# Nanobody mutations against a PadR-domain protein

The target is the transcription regulator PadR N-terminal domain-containing protein from Cyanophyceae.

Target sequence: MKCTLNQYCPDSGGDQNPNNGGNPHVINSAEPVSRAVPKPVSITPNEELVLLSLQNKELYGLQIIESIADASGGHRKLRIGSLYPTLHSLEEKGLIKSRWGDERPDDRGGARRRYYHLTQLGERTISSIQEFRHNLLHWKPV

Starting nanobody, numbered sequentially like the target: QVQLQESGGGLVQAGGSLRLSCAASGNIRLSDDSGWYRQAPGKEREFVAAILADGKIYYADSVKGRFTISRDNAKNTVYLQMNSLKPEDTAVYYCASWGDMYWGQGTQVTVSS

Modelled complex:
Amino acid sequence: MKCTLNQYCPDSGGDQNPNNGGNPHVINSAEPVSRAVPKPVSITPNEELVLLSLQNKELYGLQIIESIADASGGHRKLRIGSLYPTLHSLEEKGLIKSRWGDERPDDRGGARRRYYHLTQLGERTISSIQEFRHNLLHWKPV
Amino acid sequence: QVQLQESGGGLVQAGGSLRLSCAASGNIRLSDDSGWYRQAPGKEREFVAAILADGKIYYADSVKGRFTISRDNAKNTVYLQMNSLKPEDTAVYYCASWGDMYWGQGTQVTVSS
């Protein structure tokens, strides 16, 4: 079960188990809710947009901005001033990594770009958010 | 050892001008995407201006028409010419290397009314 299940199960539940603990406490009859999977890293809306733009892709900063703007028909934009704080935060969270591109062999004279890609943790994080949104959209009242 | 060095800050009266410089050394290349940010006390860091590797230039709305970013790749240096300064421009100004995720130590700009 993915991280979405952790979102529903915040209870520290009781256990009907008599055990070696020896304390008679009130127990809810159900097993305590436990976290089978660690909670995903918390991310901001701008961070989510960047992670989405990097799925199955490696992009440099301007391409990230362009992809978000193009996908929304120009209605949603990551401002250039927000780009690098967002990338910095994602890298600190271990959700993306970067490398220098190979556009030029000359380290000082060329327009070399820095490319970003998702880490394995980044992939899992964005997938779990997408799964949660899917489950929420299809949830039905009893 | 400083890899990004800002200079040119100081105290200036409203309406005045200052020119900030940022020189990079070591492996930092200001010919890549680079720019300026500022931070006033108690406020979040704010974008000021950027000059990208392909030469595209961007400004925050609050400084458009008053500030000019430029770059000298041979000197590995980026400049910010600040004209028509206002008290709201008072902040520590930081040079940033986009690709290296480095910020300089900053230079204080104080605009008195």

All structures here are computed, so every effect on binding is a prediction, not a measurement.

## Design 1: Ser31Asn

The starting nanobody is the first working design. Its CDR1 residue Ser31 grazes target Gly110. What does asparagine do here?

Prediction: It is expected to reduce affinity. No reliable pose emerges, perhaps because the larger side chain fits poorly beside this target loop.

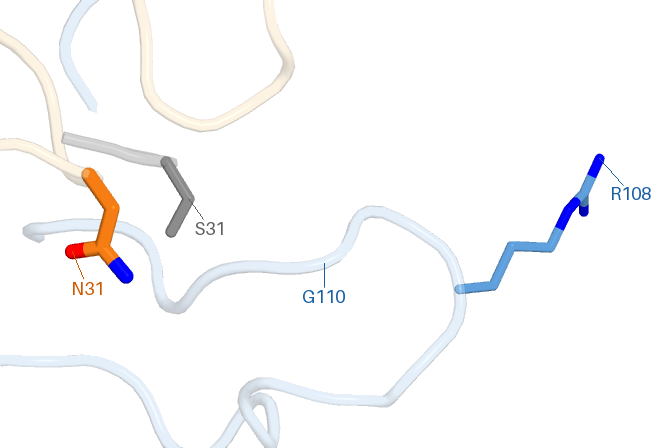
Ser31Asn near Arg108 and Gly110, with the old side chain gray, the new one orange and target residues blue. Throughout, dashed lines are the polar contacts of just the one model drawn; the text goes by what most predictions agree on, which may be fewer bonds.

## Design 2: Arg29Gln/Asp33Met

In CDR1, Arg29 hydrogen-bonds to the target's Gly110 backbone and lies against Arg112 despite their like charges. Asp33 hydrogen-bonds to target Tyr84. What if both lose their charge?

Prediction: The pair is predicted to be neutral and is not kept. In a shifted pose, Gln29 meets target Trp100, and Met33 meets Ile80 and Leu83. These and other new contacts may offset the lost bonds.

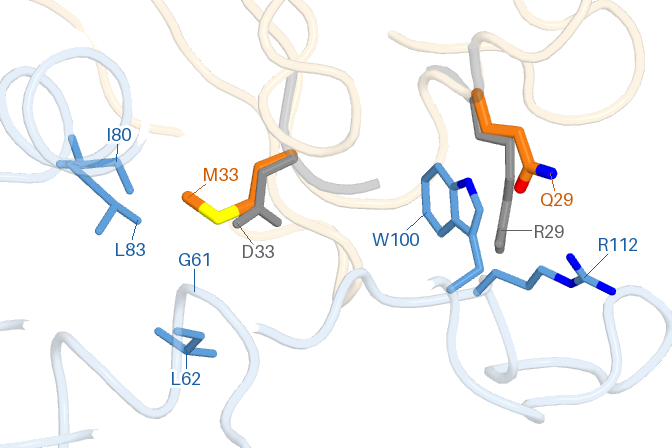
Arg29Gln/Asp33Met near target Ile80, Leu83, Trp100 and Arg112, with the old binder overlaid on the new pose.

## Design 3: Ser31Thr

Threonine keeps the hydroxyl of Ser31, which brushes target Gly110, and adds a methyl group. How does it fare?

Prediction: A weaker binder is expected, with no dependable pose. As with asparagine, extra bulk may be the problem.

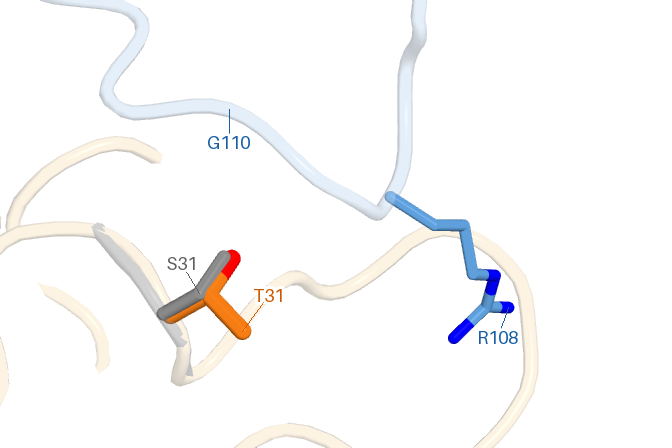
Ser31Thr overlaid on the earlier pose, near target Arg108 and Gly110.

## Design 4: Met101Lys

CDR3's Met101 rests against Leu87 and His88 of the target. What follows from substituting lysine?

Prediction: The mutation is predicted to be deleterious, leaving the pose uncertain. A charged tip probably suits this partly hydrophobic patch less than methionine does.

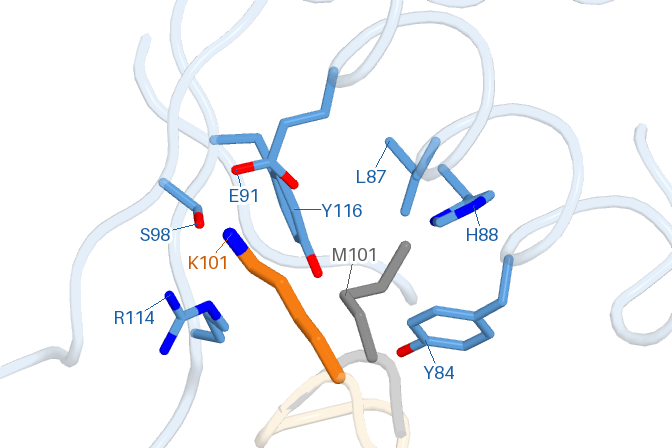
Met101Lys overlaid on the earlier pose, near target Tyr84, Leu87 and His88.

## Design 5: Gly26Ile/Gly99Ser

Gly26 in CDR1 has no consistent target contact, while the backbone of CDR3's Gly99 hydrogen-bonds to target Arg114. What happens when both gain side chains?

Prediction: The modelled interaction gets weaker. Without a reliable pose, neither mutation can be singled out.

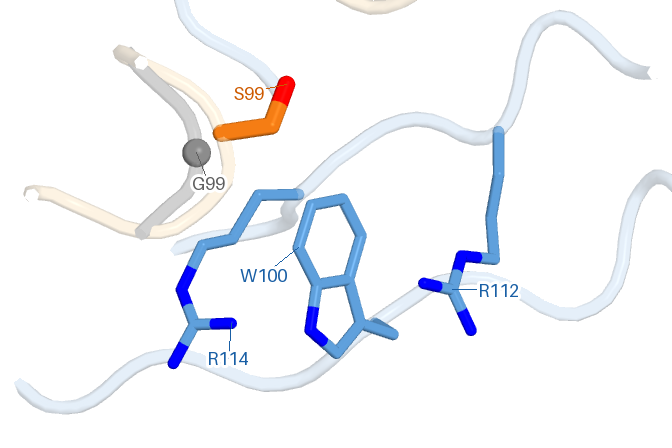
Gly99Ser overlaid on the earlier pose, near target Trp100 and Arg114.

## Design 6: Asp33Tyr/Gly99Ala

Binder Asp33 and Gly99 hydrogen-bond to target Tyr84 and Arg114, respectively. What is the effect of enlarging both?

Prediction: The pair is expected to reduce affinity, and no clear pose forms. Losing aspartate's hydrogen bond may contribute, although Design 2 tolerated that loss.

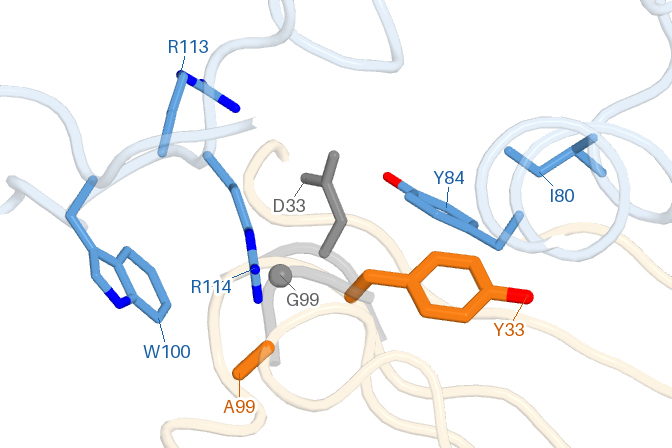
Asp33Tyr/Gly99Ala near target Tyr84, Trp100 and Arg114.

## Design 7: Asp33Val/Tyr58Trp

Binder Asp33 bonds to target Tyr84, and Tyr58 in CDR2 leans on target Ile80. How do two more hydrophobic residues compare?

Prediction: This design is expected to be a weaker binder. Its pose is unresolved, so contacts cannot identify the cause. The working design is still the starting nanobody.

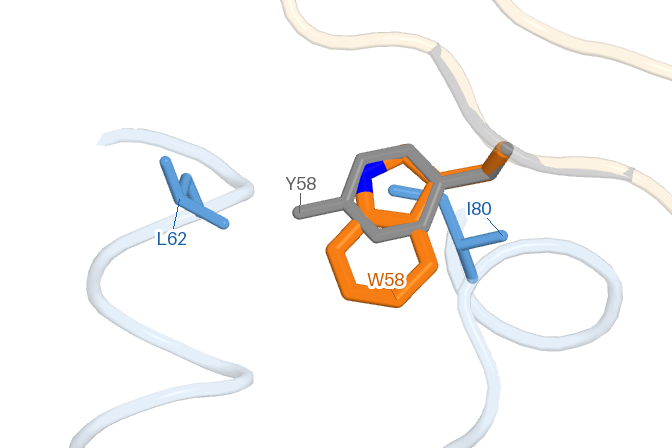
Tyr58Trp overlaid on the earlier pose, near target Leu62 and Ile80.

## Design 8: Asp54Tyr

CDR2's Asp54 forms a salt bridge with target Arg113. What comes of exchanging its charge for an aromatic ring?

Prediction: The mutation is expected to enhance affinity greatly, and this becomes the working design. The pose shifts, with Tyr54 lying against target Ala111 and Arg113 and hydrogen-bonding to the Ala111 backbone. Broad contact with this loop seems to be worth more than the salt bridge.

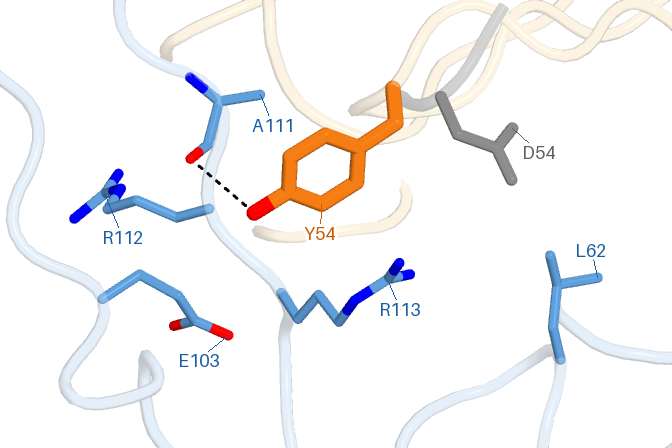
Asp54Tyr near target Ala111, Arg112 and Arg113.

## Design 9: Tyr58Ser/Gly99Tyr

Binder Tyr58 contacts target Ile80, and Gly99 bonds through its backbone to Arg114. What if one position loses a ring and the other gains one?

Prediction: The modelled interaction gets weaker, so the pair is dropped. In a shifted pose, Ser58 still touches Ile80 and Tyr99 meets target Trp100 and Arg114. Binder Lys56 reaches target Leu62, but binder Asp32 loses its hydrogen bond to the Arg112 backbone. The new contacts apparently do not cover the losses.

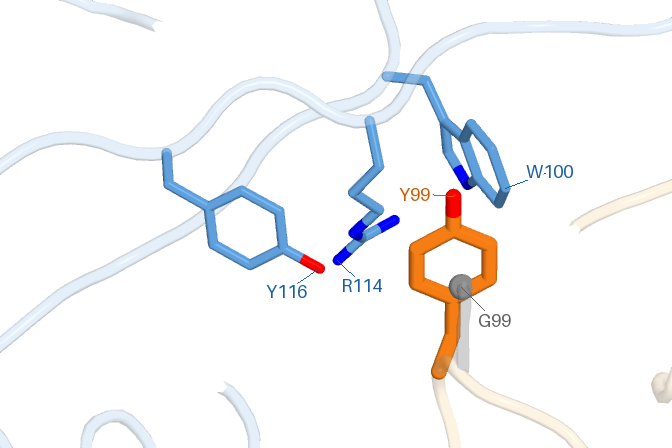
Gly99Tyr near target Trp100, Arg114 and Tyr116.

## Design 10: Tyr58His

Histidine puts a smaller, more polar ring where binder Tyr58 meets target Ile80. What is the result?

Prediction: A much weaker binder is expected. His58 still touches Ile80, and binder Tyr54 even gains contact with target Gly109, so contacts alone do not explain the drop. Histidine may be too polar for this hydrophobic spot.

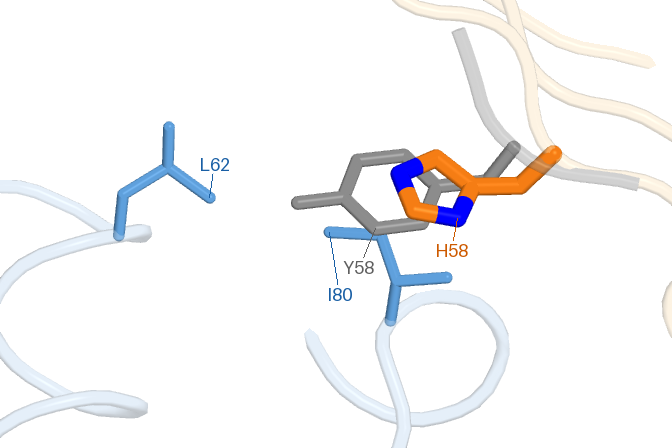
Tyr58His near target Leu62 and Ile80.

## Design 11: Tyr58Pro

How does proline perform in place of the binder's Tyr58, the ring beside target Ile80?

Prediction: It is predicted to be strongly deleterious, with no credible pose. Proline removes the aromatic surface and may also distort the binder's backbone.

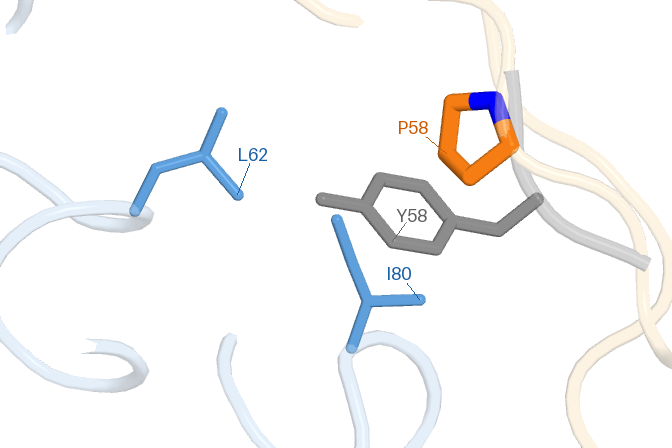
Tyr58Pro near target Leu62 and Ile80.

## Design 12: Ala53Asp/Tyr58Ser

In CDR2, Ala53 lightly touches target Ala111 and Arg112, while Tyr58 rests on Ile80. What do two polar replacements do?

Prediction: They are expected to reduce affinity sharply, and no reliable pose emerges. Losing the ring at 58 is a plausible cause, but aspartate's share is unknown. Design 8 remains the working design.

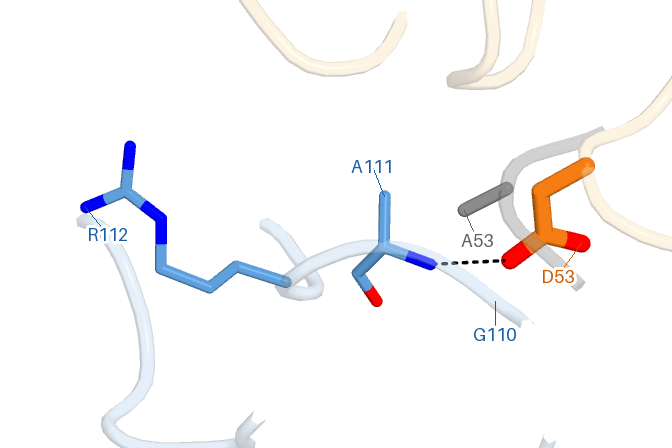
Ala53Asp near target Gly110, Ala111 and Arg112.

## Design 13: Ala53Ser/Trp98Leu

Binder Ala53 skims target Ala111 and Arg112, and CDR3's Trp98 lies against target Tyr84. How does a hydroxyl at 53 combine with a smaller side chain at 98?

Prediction: The pair is predicted to be beneficial and joins Tyr54 in the working design. Ser53 hydrogen-bonds to the target's Arg112 backbone as binder Asp32 lets go of it, and Leu98 keeps the Tyr84 contact. Binder Tyr54 now also touches Arg112, and binder Asp100 forms a salt bridge with target Arg114. A closer fit to the loop may explain the gain, though neither mutation is tested alone.

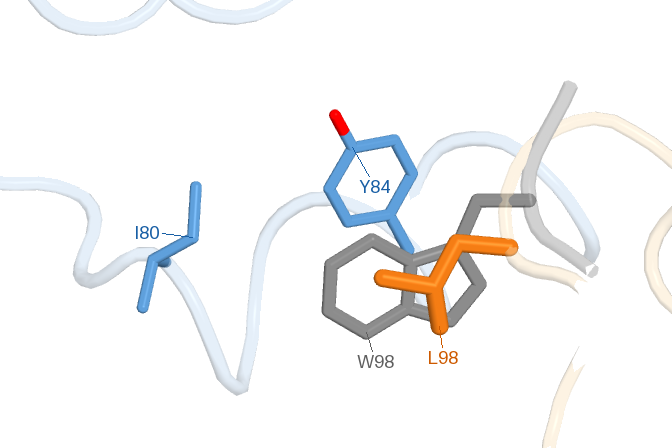
Trp98Leu near target Ile80 and Tyr84.

## Design 14: Asp33Tyr/Tyr54Asp

Binder Asp33 touches and hydrogen-bonds to target Tyr84, while Tyr54 covers Ala111, Arg112 and Arg113. What if the two residue types trade places?

Prediction: The modelled interaction gets much weaker and the pose becomes uncertain. Undoing Design 8's mutation probably matters, and Tyr33 may add to the cost. The swap is discarded.

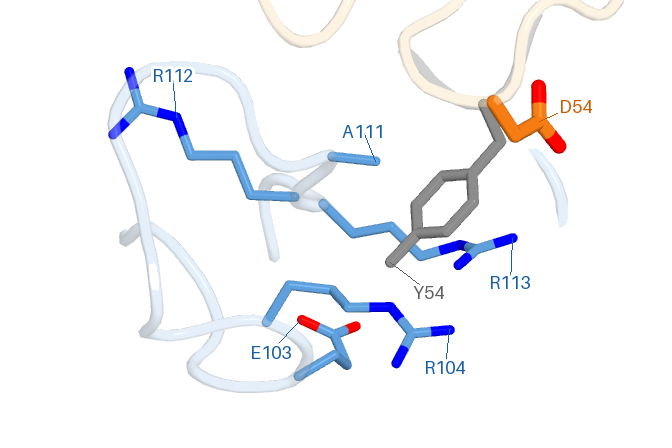
Tyr54Asp overlaid on the earlier pose, near target Ala111, Arg112 and Arg113.

## Design 15: Tyr58Phe/Gly99Ile

Binder Tyr58 sits against target Ile80, and the Gly99 backbone bonds to target Arg114. What happens when both positions become more hydrophobic?

Prediction: This is expected to be a stronger binder, and both mutations enter the working design. Phe58 contacts target Leu62 as well as Ile80, and Ile99 settles against Trp100 and Arg114. The added nonpolar contact seems to outweigh losing the backbone bond, binder Asp100's salt bridge and binder Tyr37's contact with target Pro85. The credit belongs to the pair.

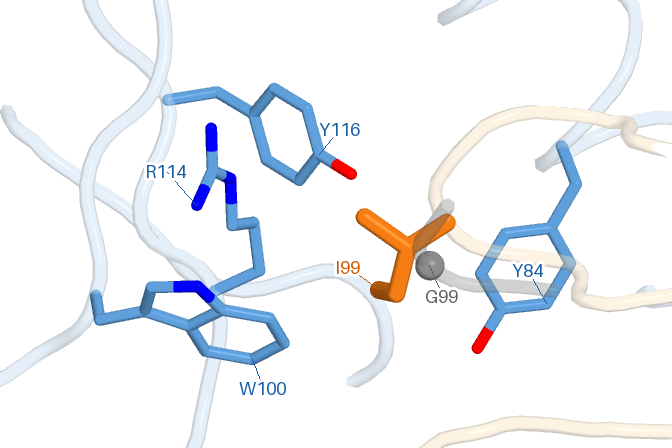
Gly99Ile near target Trp100, Arg114 and Tyr116.

## Design 16: Leu52Trp/Tyr54Arg

CDR2's Leu52 touches target Leu62 and Tyr84, and Tyr54 lies along Ala111, Arg112 and Arg113. How do tryptophan and arginine fare in their places?

Prediction: The pair is predicted to be strongly deleterious and is not kept. Trp52 adds contacts with target Gly61 and Leu83, and binder Ile99 reaches Tyr84. Arg54 hydrogen-bonds to the Ala111 backbone but brings a positive charge close to Arg113. Repulsion is a likely cause, although Trp52 could also crowd the site.

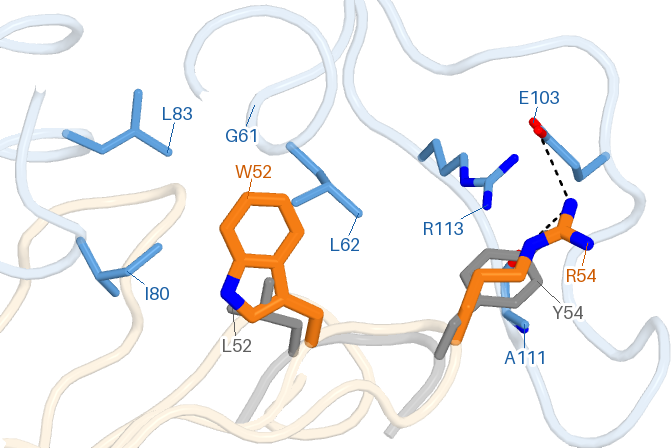
Leu52Trp/Tyr54Arg near target Leu62, Leu83, Ala111 and Arg113.

## Design 17: Arg29Glu/Phe58Tyr

Binder Arg29 bonds to the target's Gly110 backbone and lies against positively charged Arg112, while Phe58 contacts Leu62 and Ile80. What follows from reversing the charge at 29 and restoring the hydroxyl at 58?

Prediction: Together they are expected to reduce affinity, and the working design stays unchanged. Glu29 only grazes Arg112, forming no salt bridge, while Tyr58 keeps both contacts. Losing Arg29's interactions without replacement may be responsible, but the hydroxyl could contribute.

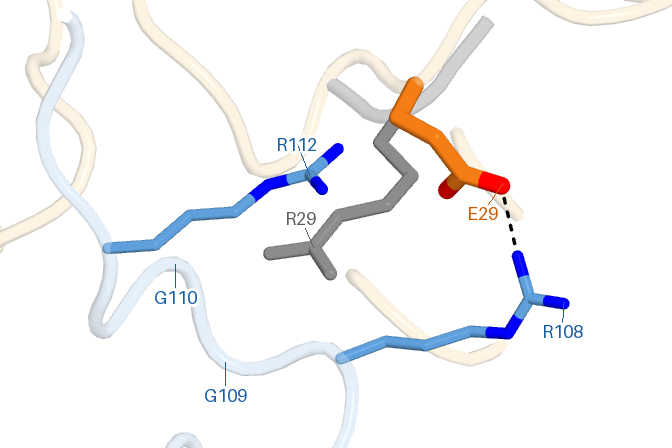
Arg29Glu near target Gly110 and Arg112.

## The final design

Design 15 is the best overall, carrying Ala53Ser/Asp54Tyr/Tyr58Phe/Trp98Leu/Gly99Ile. It has a confidently modelled interface and is expected to be a much stronger binder than the starting nanobody.

Final sequence: QVQLQESGGGLVQAGGSLRLSCAASGNIRLSDDSGWYRQAPGKEREFVAAILSYGKIFYADSVKGRFTISRDNAKNTVYLQMNSLKPEDTAVYYCASLIDMYWGQGTQVTVSS

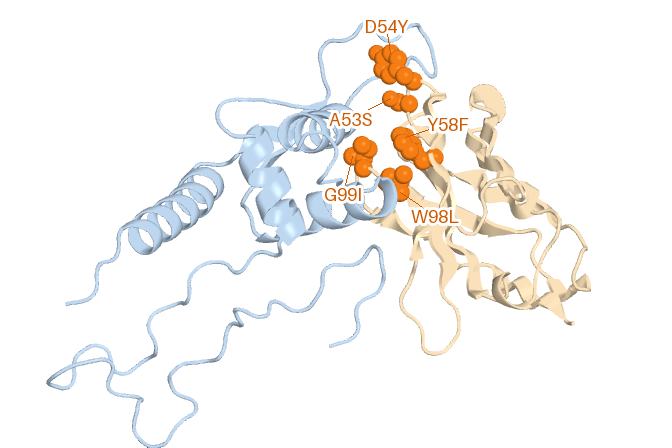
The final complex, with the target pale blue, the binder pale orange and the mutated side chains as orange spheres.

## What this target wants from a binder

Along the target's Gly110–Arg113 loop, the predictions favor close packing and backbone hydrogen bonds over simple charge pairing. Binder Tyr54 gives the clearest gain, accompanied by a small hydroxyl residue at 53 and the original Arg29.

Elsewhere they favor hydrophobic side chains: Phe58 against target Leu62 and Ile80, Leu52 and Leu98 against Tyr84, Ile99 against Trp100 and Arg114, and Met101 against Tyr84, Pro85 and His88. Ser53, Phe58, Leu98 and Ile99 are supported only as members of pairs.

The final model also retains Asp33's hydrogen bond to target Tyr84 and salt bridges from binder Asp32 and Asp61 to Arg112 and Arg79, respectively. Framework residues Tyr37 and Phe47 hold the target around Gly81.

The predictions argue against enlarging binder Ser31 to asparagine or threonine, placing lysine at 101, or using histidine or proline at 58. They also disfavor aspartate at 54 and, less certainly, arginine there or glutamate at 29.